# Substitutions in a nanobody designed against a bacterial DUF488 family protein

The target, a bacterial DUF488 family protein: MPESRIGLKRIYEPPDPSDGRRVLVDRLWPRGMTKAEAAVDEWAKDLAPSADLRRRYHGRPEDWEAFRALYRAELAGREGELDRLAALTREGPVTLLFASKNEARNNATVLKAVLEERLRGRGPAGA

The starting nanobody, numbered sequentially along its chain: QVQLQESGGGLVQPGGSLRLSCAASGTIVSRNFMGWYRQAPGKERELVASIFSNGSIFYAESVEGRFTISRDNVKNTLYLQMNSLKPEDTAMYYCRDFNKESWGQGTQVTVSS

The predicted pose of the binder on its target:
Amino acid sequence: MPESRIGLKRIYEPPDPSDGRRVLVDRLWPRGMTKAEAAVDEWAKDLAPSADLRRRYHGRPEDWEAFRALYRAELAGREGELDRLAALTREGPVTLLFASKNEARNNATVLKAVLEERLRGRGPAGA
Amino acid sequence: QVQLQESGGGLVQPGGSLRLSCAASGTIVSRNFMGWYRQAPGKERELVASIFSNGSIFYAESVEGRFTISRDNVKNTLYLQMNSLKPEDTAMYYCRDFNKESWGQGTQVTVSS
Repeated sequence: MPESRIGLKRIYEPPDPSDGRRVLVDRLWPRGMTKAEAAVDEWAKDLAPSADLRRRYHGRPEDWEAFRALYRAELAGREGELDRLAALTREGPVTLLFASKNEARNNATVLKAVLEERLRGRGPAGA
Repeated sequence: QVQLQESGGGLVQPGGSLRLSCAASGTIVSRNFMGWYRQAPGKERELVASIFSNGSIFYAESVEGRFTISRDNVKNTLYLQMNSLKPEDTAMYYCRDFNKESWGQGTQVTVSS
């Protein structure tokens, strides 16, 4: 399955029909955005990093790898939600929405990688 | 190949303590990113404590100060010391080796009066 089926987009950028299903993956609703403006199809709070994890990672580059590992650990327990979201990507484009200004290193980038791994059946590859 | 076996669960009163163990084979606990999860009825698994190979530790806020994760490199075993237990701690507890992406079978902890 092509990786281009899962997009990443800051929630503050305008919605576009090419986004497909728009899924917000932040724990908190974006400041200054109405429901109509955000055009979010689903708010996946249970797939967002925990408050504890967000508090510990405040954008310090030295903490990125620990954040990534811990967030992946949190996601490993969310198998049902991950499977549901992965199933949506098989039906059409999904765009993960996030508020962070760091577009290269944020929760949505980690979640995208995890979803792509599940779609490829990555579980047995390490054996 | 990798086997993780949890033990030490049981029925305790609020305020009580339990020590969970996760005996491992086919993997080396001290070299891996290891963690404890819990799953209450009708919910997905929640990460409650983890320890990196370098010894750095993370706790969920709901258990911080009450639970202590540790490991015994000689016995190749991961531990979770649970103190001041509350009814909301009732769950099936699992250990996980993140490097091998392996789960244990779980051990039940029930906190009720």

Nothing here was measured: all structures and effects on binding were predicted by a model.

## 1. Glu101Lys

As a variant of the starting nanobody, Glu101Lys was predicted to be a stronger binder. In CDR3, Glu101 had only grazed target Arg122, and the lysine found no steady partner, although binder Trp103 gained a hydrogen bond to target Glu79. Reversing the charge may have suited this acidic part of the target, but no direct contact explained the gain. This candidate became the parent sequence.

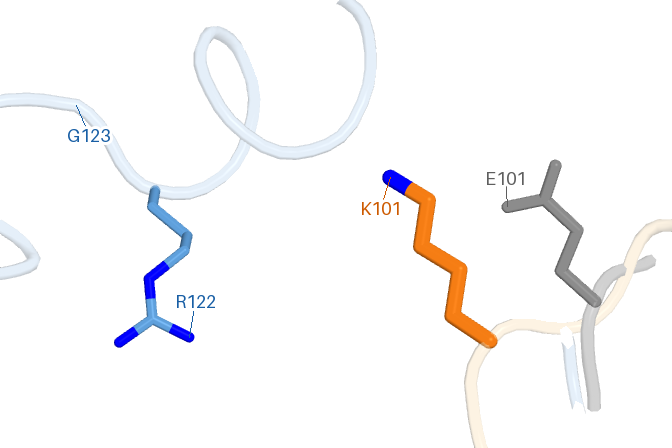
Glu101Lys near target Arg122 and Gly123, with the old side chain gray, the new one orange and target residues blue. Dashes in these pictures mark polar contacts in a single prediction; only those that persist from model to model count as bonds in the text.

## 2. Phe58Leu + Phe98Val

Introducing Phe58Leu + Phe98Val was predicted to lower binding sharply. Phe58 in CDR2 had rested against target Asp52, Leu53 and Leu70, and Phe98 in CDR3 against target Ala73. With both rings replaced by smaller aliphatic groups, the nanobody could not be placed reliably. Lost hydrophobic packing was a plausible cause, and the parent sequence was kept.

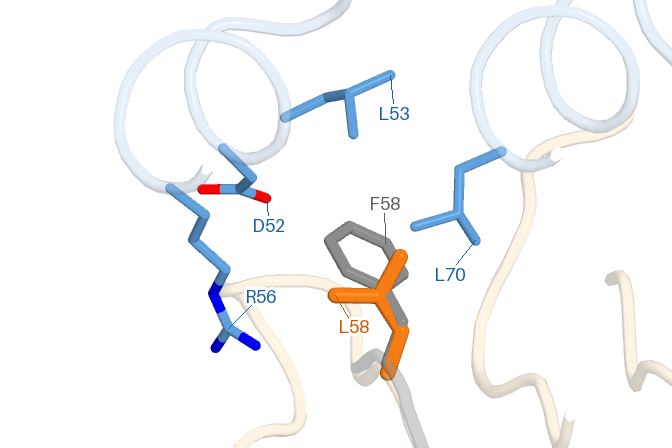
Phe58Leu laid onto the parent's pose, with target Asp52, Leu53, Arg56 and Leu70.

## 3. Arg96Asn

Following Arg96Asn, the modelled complex was far less stable. This CDR3 arginine had just brushed target Ala76, and asparagine made no lasting contact. Binder Phe98 picked up target Arg72, but binder Leu47 left target Ala73 and the Trp103 hydrogen bond to target Glu79 disappeared. Arginine's length or charge may therefore have supported neighbouring contacts. The substitution was dropped.

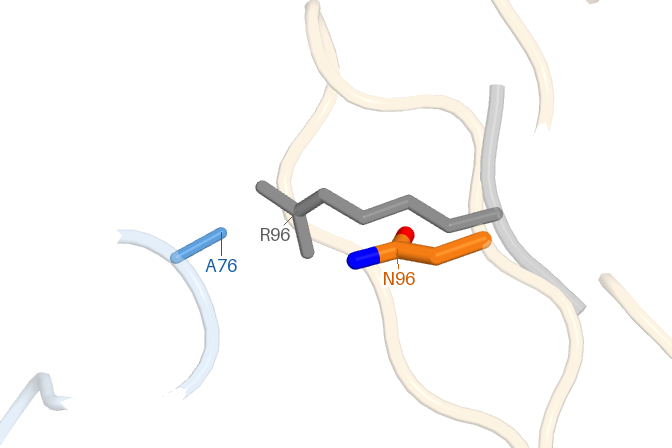
Arg96Asn beside target Ala76.

## 4. Phe33Leu + Arg96His

Grafting Phe33Leu + Arg96His onto the parent sequence greatly loosened its predicted grip. Phe33 in CDR1 had covered target Ala69, Leu70 and Ala73, a hydrophobic patch on a helix, while Arg96 lay at the edge of target Ala76. Both replacements were smaller, and no dependable binding arrangement emerged. Their effects could not be separated here, and neither was kept.

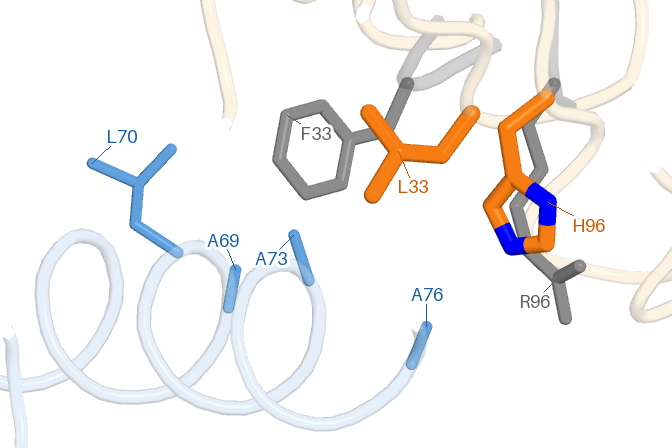
Phe33Leu + Arg96His with target Ala69, Leu70, Ala73 and Ala76.

## 5. Phe58Leu

As a variant of the parent sequence, Phe58Leu alone was predicted to be a much weaker binder. Its position on the target became uncertain, so this substitution was damaging even without Phe98Val. Leucine was still hydrophobic, which suggested that spanning target Asp52, Leu53 and Leu70 required the broad, flat ring. Phe58 stayed.

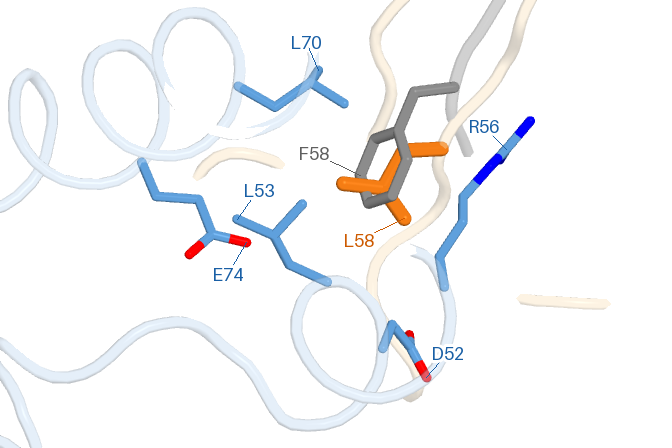
Phe58Leu with target Asp52, Leu53, Arg56, Leu70 and Glu74.

## 6. Phe33Trp + Phe58Glu

Introducing Phe33Trp + Phe58Glu was expected to lower binding severely. No trustworthy placement was found. Tryptophan may have crowded target Ala69, Leu70 and Ala73, while glutamate brought a negative charge to a site lined by target leucines and the acidic Asp52. Either could have been responsible, and the pair was discarded.

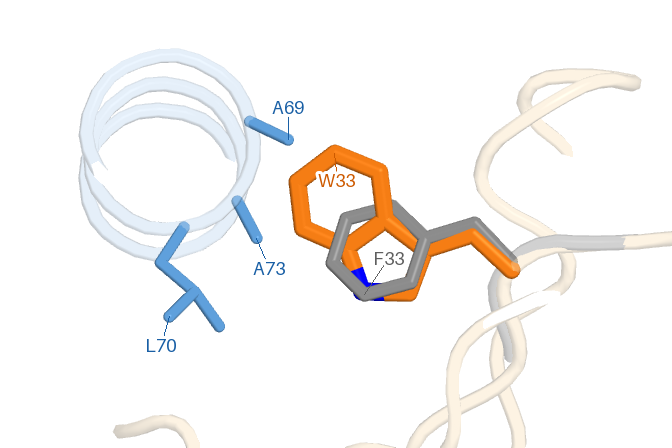
Phe33Trp laid onto the parent's pose, with target Ala69, Leu70 and Ala73.

## 7. Phe33Leu

Following Phe33Leu alone, the computed complex was much less stable. Leucine still met target Ala69 but no longer reached Leu70 or Ala73. A new salt bridge from binder Arg45 to target Glu79 did not compensate. In this parent sequence, the smaller side chain apparently covered too little of the helix, and it was not adopted.

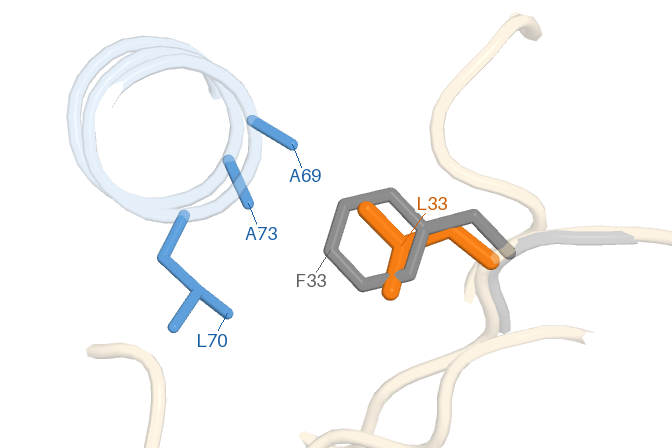
Phe33Leu facing target Ala69, Leu70 and Ala73.

## 8. Phe52Met

Grafting Phe52Met onto the parent sequence loosened its predicted grip. At this CDR2 position, methionine preserved contact with target Ala66 and Leu70 but lost Ala69. Binder Phe58 also slipped off target Leu53, and binder Trp103 traded its hydrogen bond to target Glu79 for contact with Ala76. A flexible chain probably supported the surrounding packing less well than a rigid ring. Phe52 was retained.

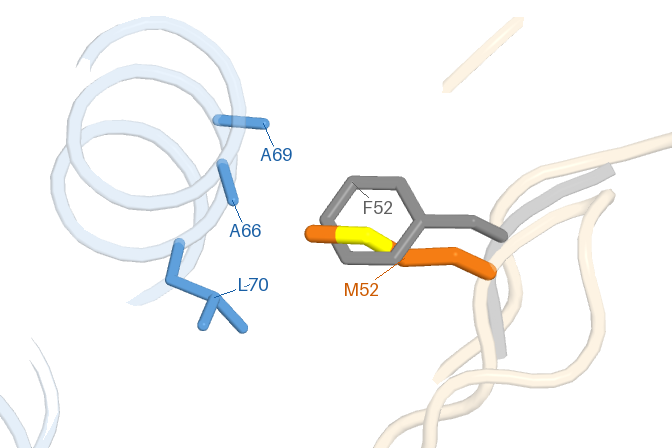
Phe52Met with target Ala66, Ala69 and Leu70.

## 9. Phe33Leu + Phe98Asn

As a variant of the parent sequence, Phe33Leu + Phe98Asn was predicted to be a stronger binder. Leu33 again kept only target Ala69, while Asn98 took over the ring's contact with target Ala73. Elsewhere in CDR3, Arg96 settled against target Ala76, and Lys101 formed a salt bridge with target Glu117, despite also approaching the positively charged Arg72.

This candidate differed from candidate 7 only by Phe98Asn, so that substitution turned a large predicted loss into a gain when Leu33 was present. A compact, polar residue may have let CDR3 sit more favorably. Both substitutions entered the parent sequence.

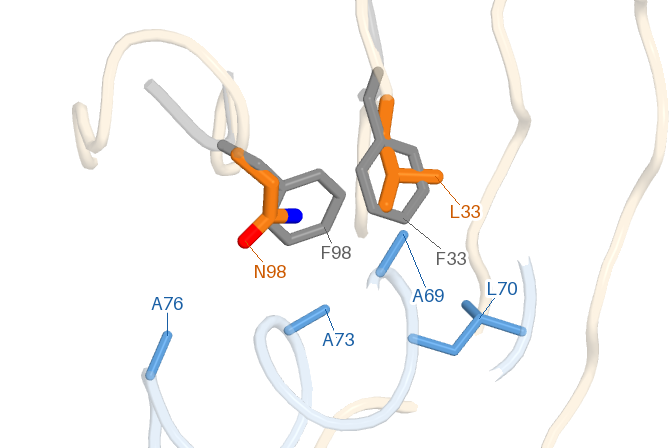
Phe33Leu + Phe98Asn with target Ala69, Leu70, Ala73 and Ala76.

## 10. Tyr59Phe + Asn98Arg

Introducing Tyr59Phe + Asn98Arg was predicted to lower binding steeply. Tyr59 in CDR2 had made only glancing contact with target Arg56, and Asn98 had sat against target Ala73. The candidate could not be positioned with any certainty. A long cation near target Arg72 might have been crowded or repelled, though loss of the tyrosine hydroxyl could not be excluded. Neither change was carried forward.

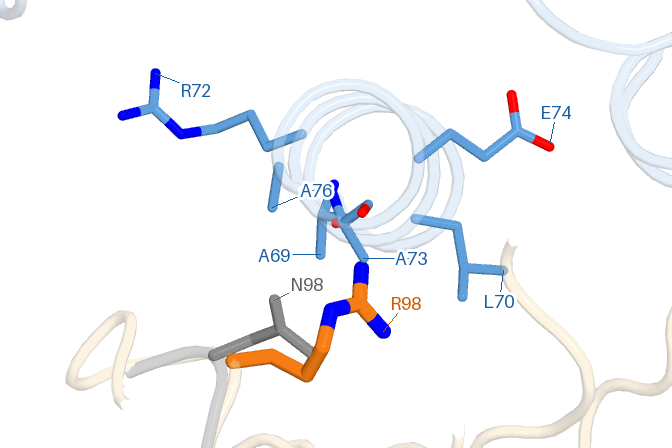
Asn98Arg laid onto the parent's pose, with target Ala69, Leu70, Arg72, Ala73, Glu74 and Ala76.

## 11. Ser50Ile + Asn98Phe

Following Ser50Ile + Asn98Phe, the modelled complex was far less stable. Ser50 in CDR2 had lightly touched target Leu70, and isoleucine added branched bulk there. Phenylalanine, replacing Asn98 at target Ala73, recreated the Leu33 and Phe98 pairing of candidate 7. Either feature might have explained why no reliable arrangement was found. The parent sequence stood.

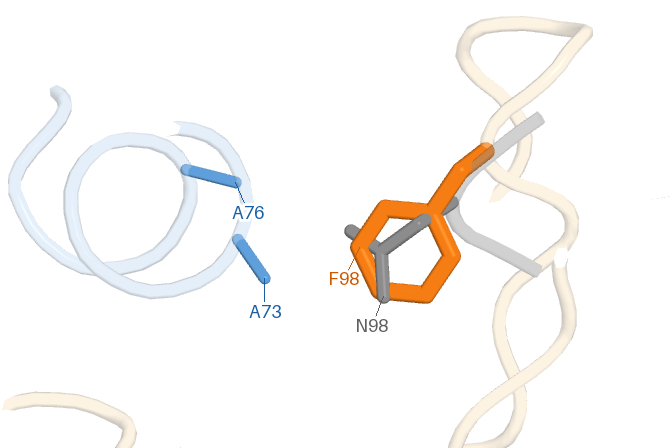
Asn98Phe beside target Ala73 and Ala76.

## 12. Ser50Tyr + Phe58Asp

Grafting Ser50Tyr + Phe58Asp onto the parent sequence markedly loosened its predicted grip. The binding geometry was left unresolved. Aspartate removed the ring that had contacted target Asp52, Leu53, Arg56 and Leu70, and tyrosine put a large ring where serine had skimmed Leu70. Lost packing, charge repulsion and crowding were all plausible, and the candidate was set aside.

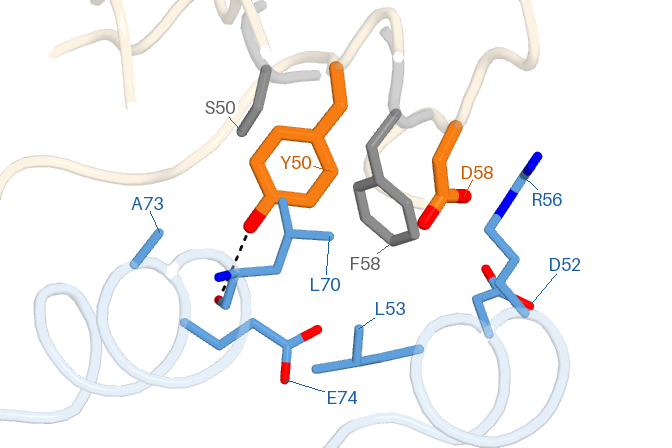
Ser50Tyr + Phe58Asp with target Asp52, Leu53, Arg56, Leu70, Ala73 and Glu74.

## 13. Leu33Met + Phe58Ile

As a variant of the parent sequence, Leu33Met + Phe58Ile was predicted to be a far weaker binder. Both positions stayed hydrophobic, yet no credible placement resulted. Isoleucine, like leucine earlier, probably could not fill the space between target Leu53, Arg56 and Leu70. The effect of methionine at target Ala69 could not be judged separately, and neither substitution was kept.

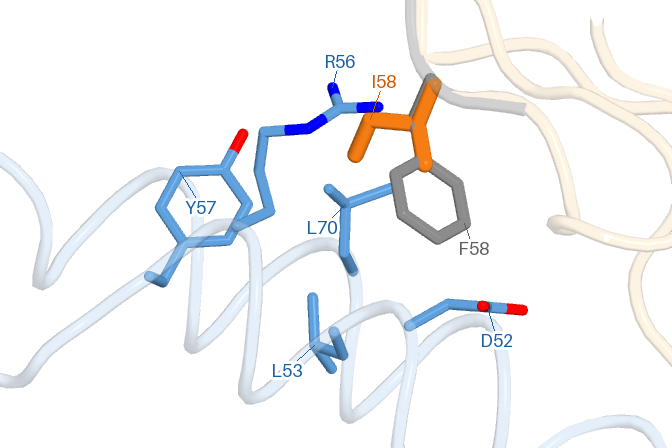
Phe58Ile laid onto the parent's pose, with target Asp52, Leu53, Arg56, Tyr57 and Leu70.

## 14. Val29Ile + Tyr59Asp

Introducing Val29Ile + Tyr59Asp was predicted to raise binding. Position 29 in CDR1 had no steady target contact before or after, and Asp59 gave up tyrosine's faint contact with target Arg56. Meanwhile, binder Leu33 reached target Leu70 and binder Phe52 lost target Ala69. These shifts did not clearly explain the gain, and neither substitution could be credited alone. Both joined the parent sequence.

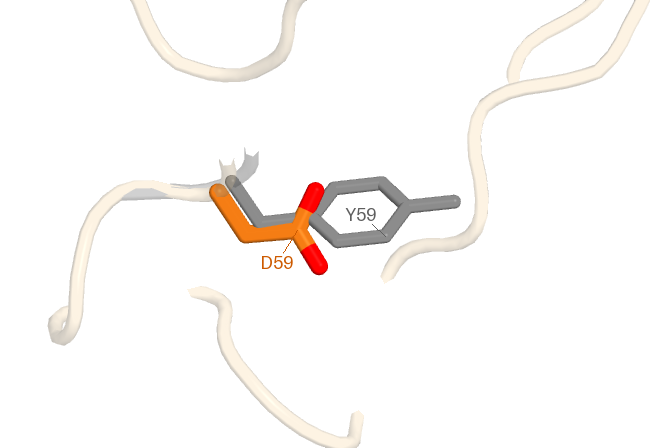
Tyr59Asp, with no target residue close enough to be drawn.

## 15. Leu33Val + Ile57Met

Following Leu33Val + Ile57Met, the computed complex was much less stable. Valine lost leucine's contacts with target Ala69 and Leu70, probably because it was too short. In CDR2, Ile57 had formed a backbone hydrogen bond to target Arg56, which methionine merely grazed.

Binder Phe58 also left target Leu53, and binder Trp103 left target Gly77. New contacts from binder Tyr37 to target Ala76 and Gly77, and from binder Phe52 to target Ala69, did not make up the difference. The parent sequence was unchanged.

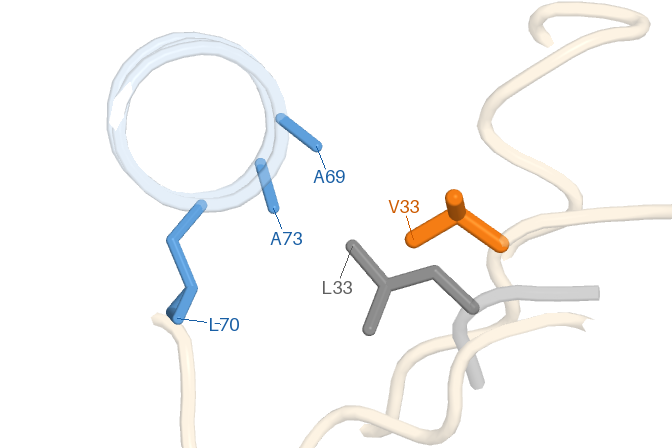
Leu33Val facing target Ala69, Leu70 and Ala73.

## 16. Phe52Leu + Phe58Glu

Grafting Phe52Leu + Phe58Glu onto the parent sequence substantially loosened its predicted grip. Leu52 preserved the contacts with target Ala66 and Leu70. Glu58 formed a salt bridge with target Arg56 and still met Leu70, but lost Asp52 and Leu53.

Binder Tyr37 gained target Ala76 and Gly77, while binder Arg45 and Trp103 lost their hydrogen bond and packing, respectively, at Gly77. The backbone hydrogen bond from binder Glu61 to target Asp52 also went. A salt bridge seemed a poor exchange for aromatic packing, although Leu52 may have contributed. Both changes were dropped.

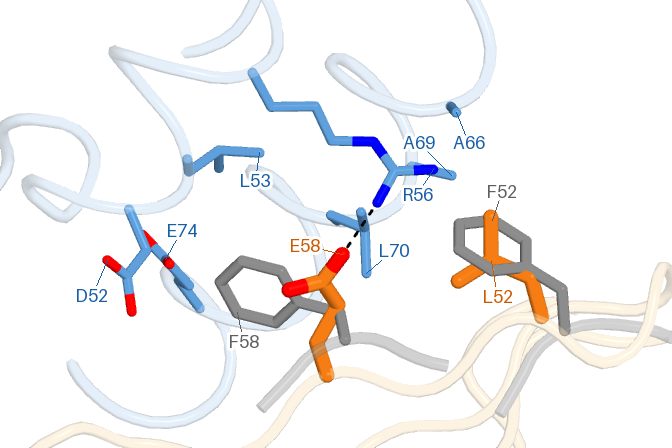
Phe52Leu + Phe58Glu with target Asp52, Leu53, Arg56, Ala66, Ala69, Leu70 and Glu74.

## 17. Leu33Trp

As a variant of the parent sequence, Leu33Trp was predicted to be a much weaker binder. Leucine had fitted against target Ala69 and Leu70, whereas tryptophan left the nanobody without a well-defined position. Since phenylalanine had been accommodated earlier, the larger indole probably exceeded the available space. Leu33 stayed.

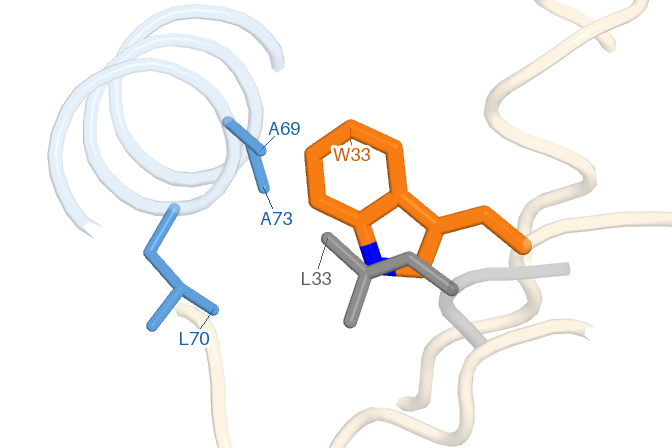
Leu33Trp with target Ala69, Leu70 and Ala73.

## 18. Ser50Ala

Introducing Ser50Ala was predicted to leave binding essentially intact. Alanine, like serine, only brushed target Leu70, suggesting that the hydroxyl mattered little. With no clear gain, the parent sequence was retained.

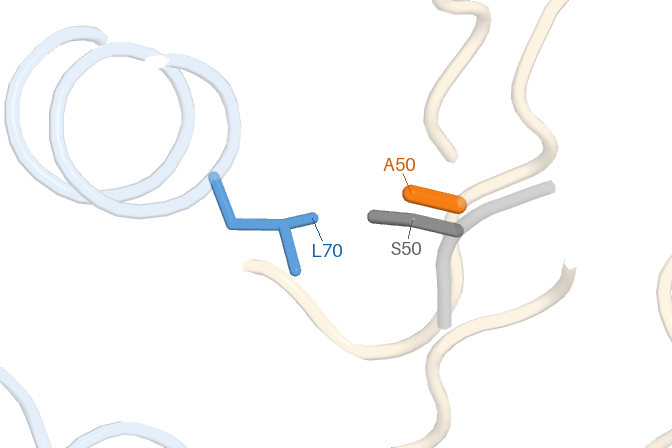
Ser50Ala beside target Leu70.

## The best design and what the predictions favored

Candidate 14 was the best overall, with a confidently modelled interface and far better predicted binding than the starting nanobody. It carried Val29Ile + Phe33Leu + Tyr59Asp + Phe98Asn + Glu101Lys.

Its sequence: QVQLQESGGGLVQPGGSLRLSCAASGTIISRNLMGWYRQAPGKERELVASIFSNGSIFDAESVEGRFTISRDNVKNTLYLQMNSLKPEDTAMYYCRDNNKKSWGQGTQVTVSS

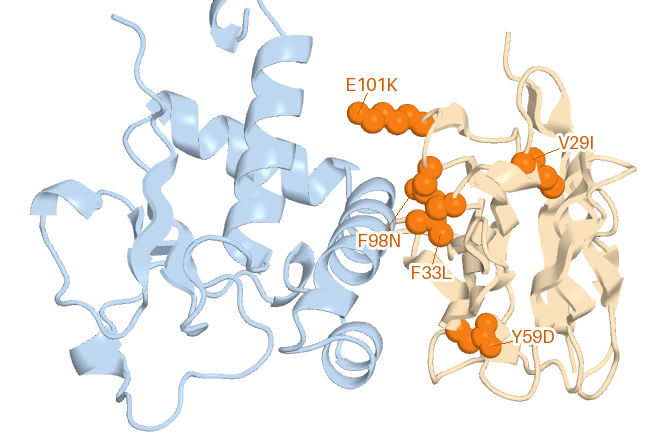
The whole final complex, with the target pale blue, the binder pale orange and side chains that differ from the start shown as orange spheres.

The predictions favored hydrophobic side chains of the right shape around target Leu70. Binder Phe58 spanned target Asp52, Leu53, Arg56 and Leu70, and every candidate that replaced it fared far worse. At binder position 52, phenylalanine was preferred to methionine against target Ala66 and Leu70. Position 33 suited phenylalanine in the early designs, and leucine once Asn98 was present.

In CDR3, the predictions favored a long arginine at 96 against target Ala76, a compact asparagine at 98 against Ala73, and lysine at 101, which ultimately paired with Glu117. Ile29 and Asp59 were favored as a pair, though neither held the target directly.

The framework supplied much of the remaining interface. Binder Tyr37 and Leu47 met target Ala73, Trp103 covered Ala76 and Gly77, and Glu44 and Arg45 hydrogen-bonded to the target backbone between Gly77 and Glu81, with Arg45 also forming a salt bridge to Glu79. In CDR2, the Ile57 backbone bonded to target Arg56, and Glu61 paired with target Arg55. Apart from Ile57, changed only alongside another residue, these positions were never varied.

The predictions argued against removing the ring at binder position 58, placing tryptophan at 33 or shortening Arg96. Valine at 33 and large residues at 50 or 98 were also disfavored, though the evidence came from combinations of substitutions. Small serine or alanine remained the safer choice at position 50.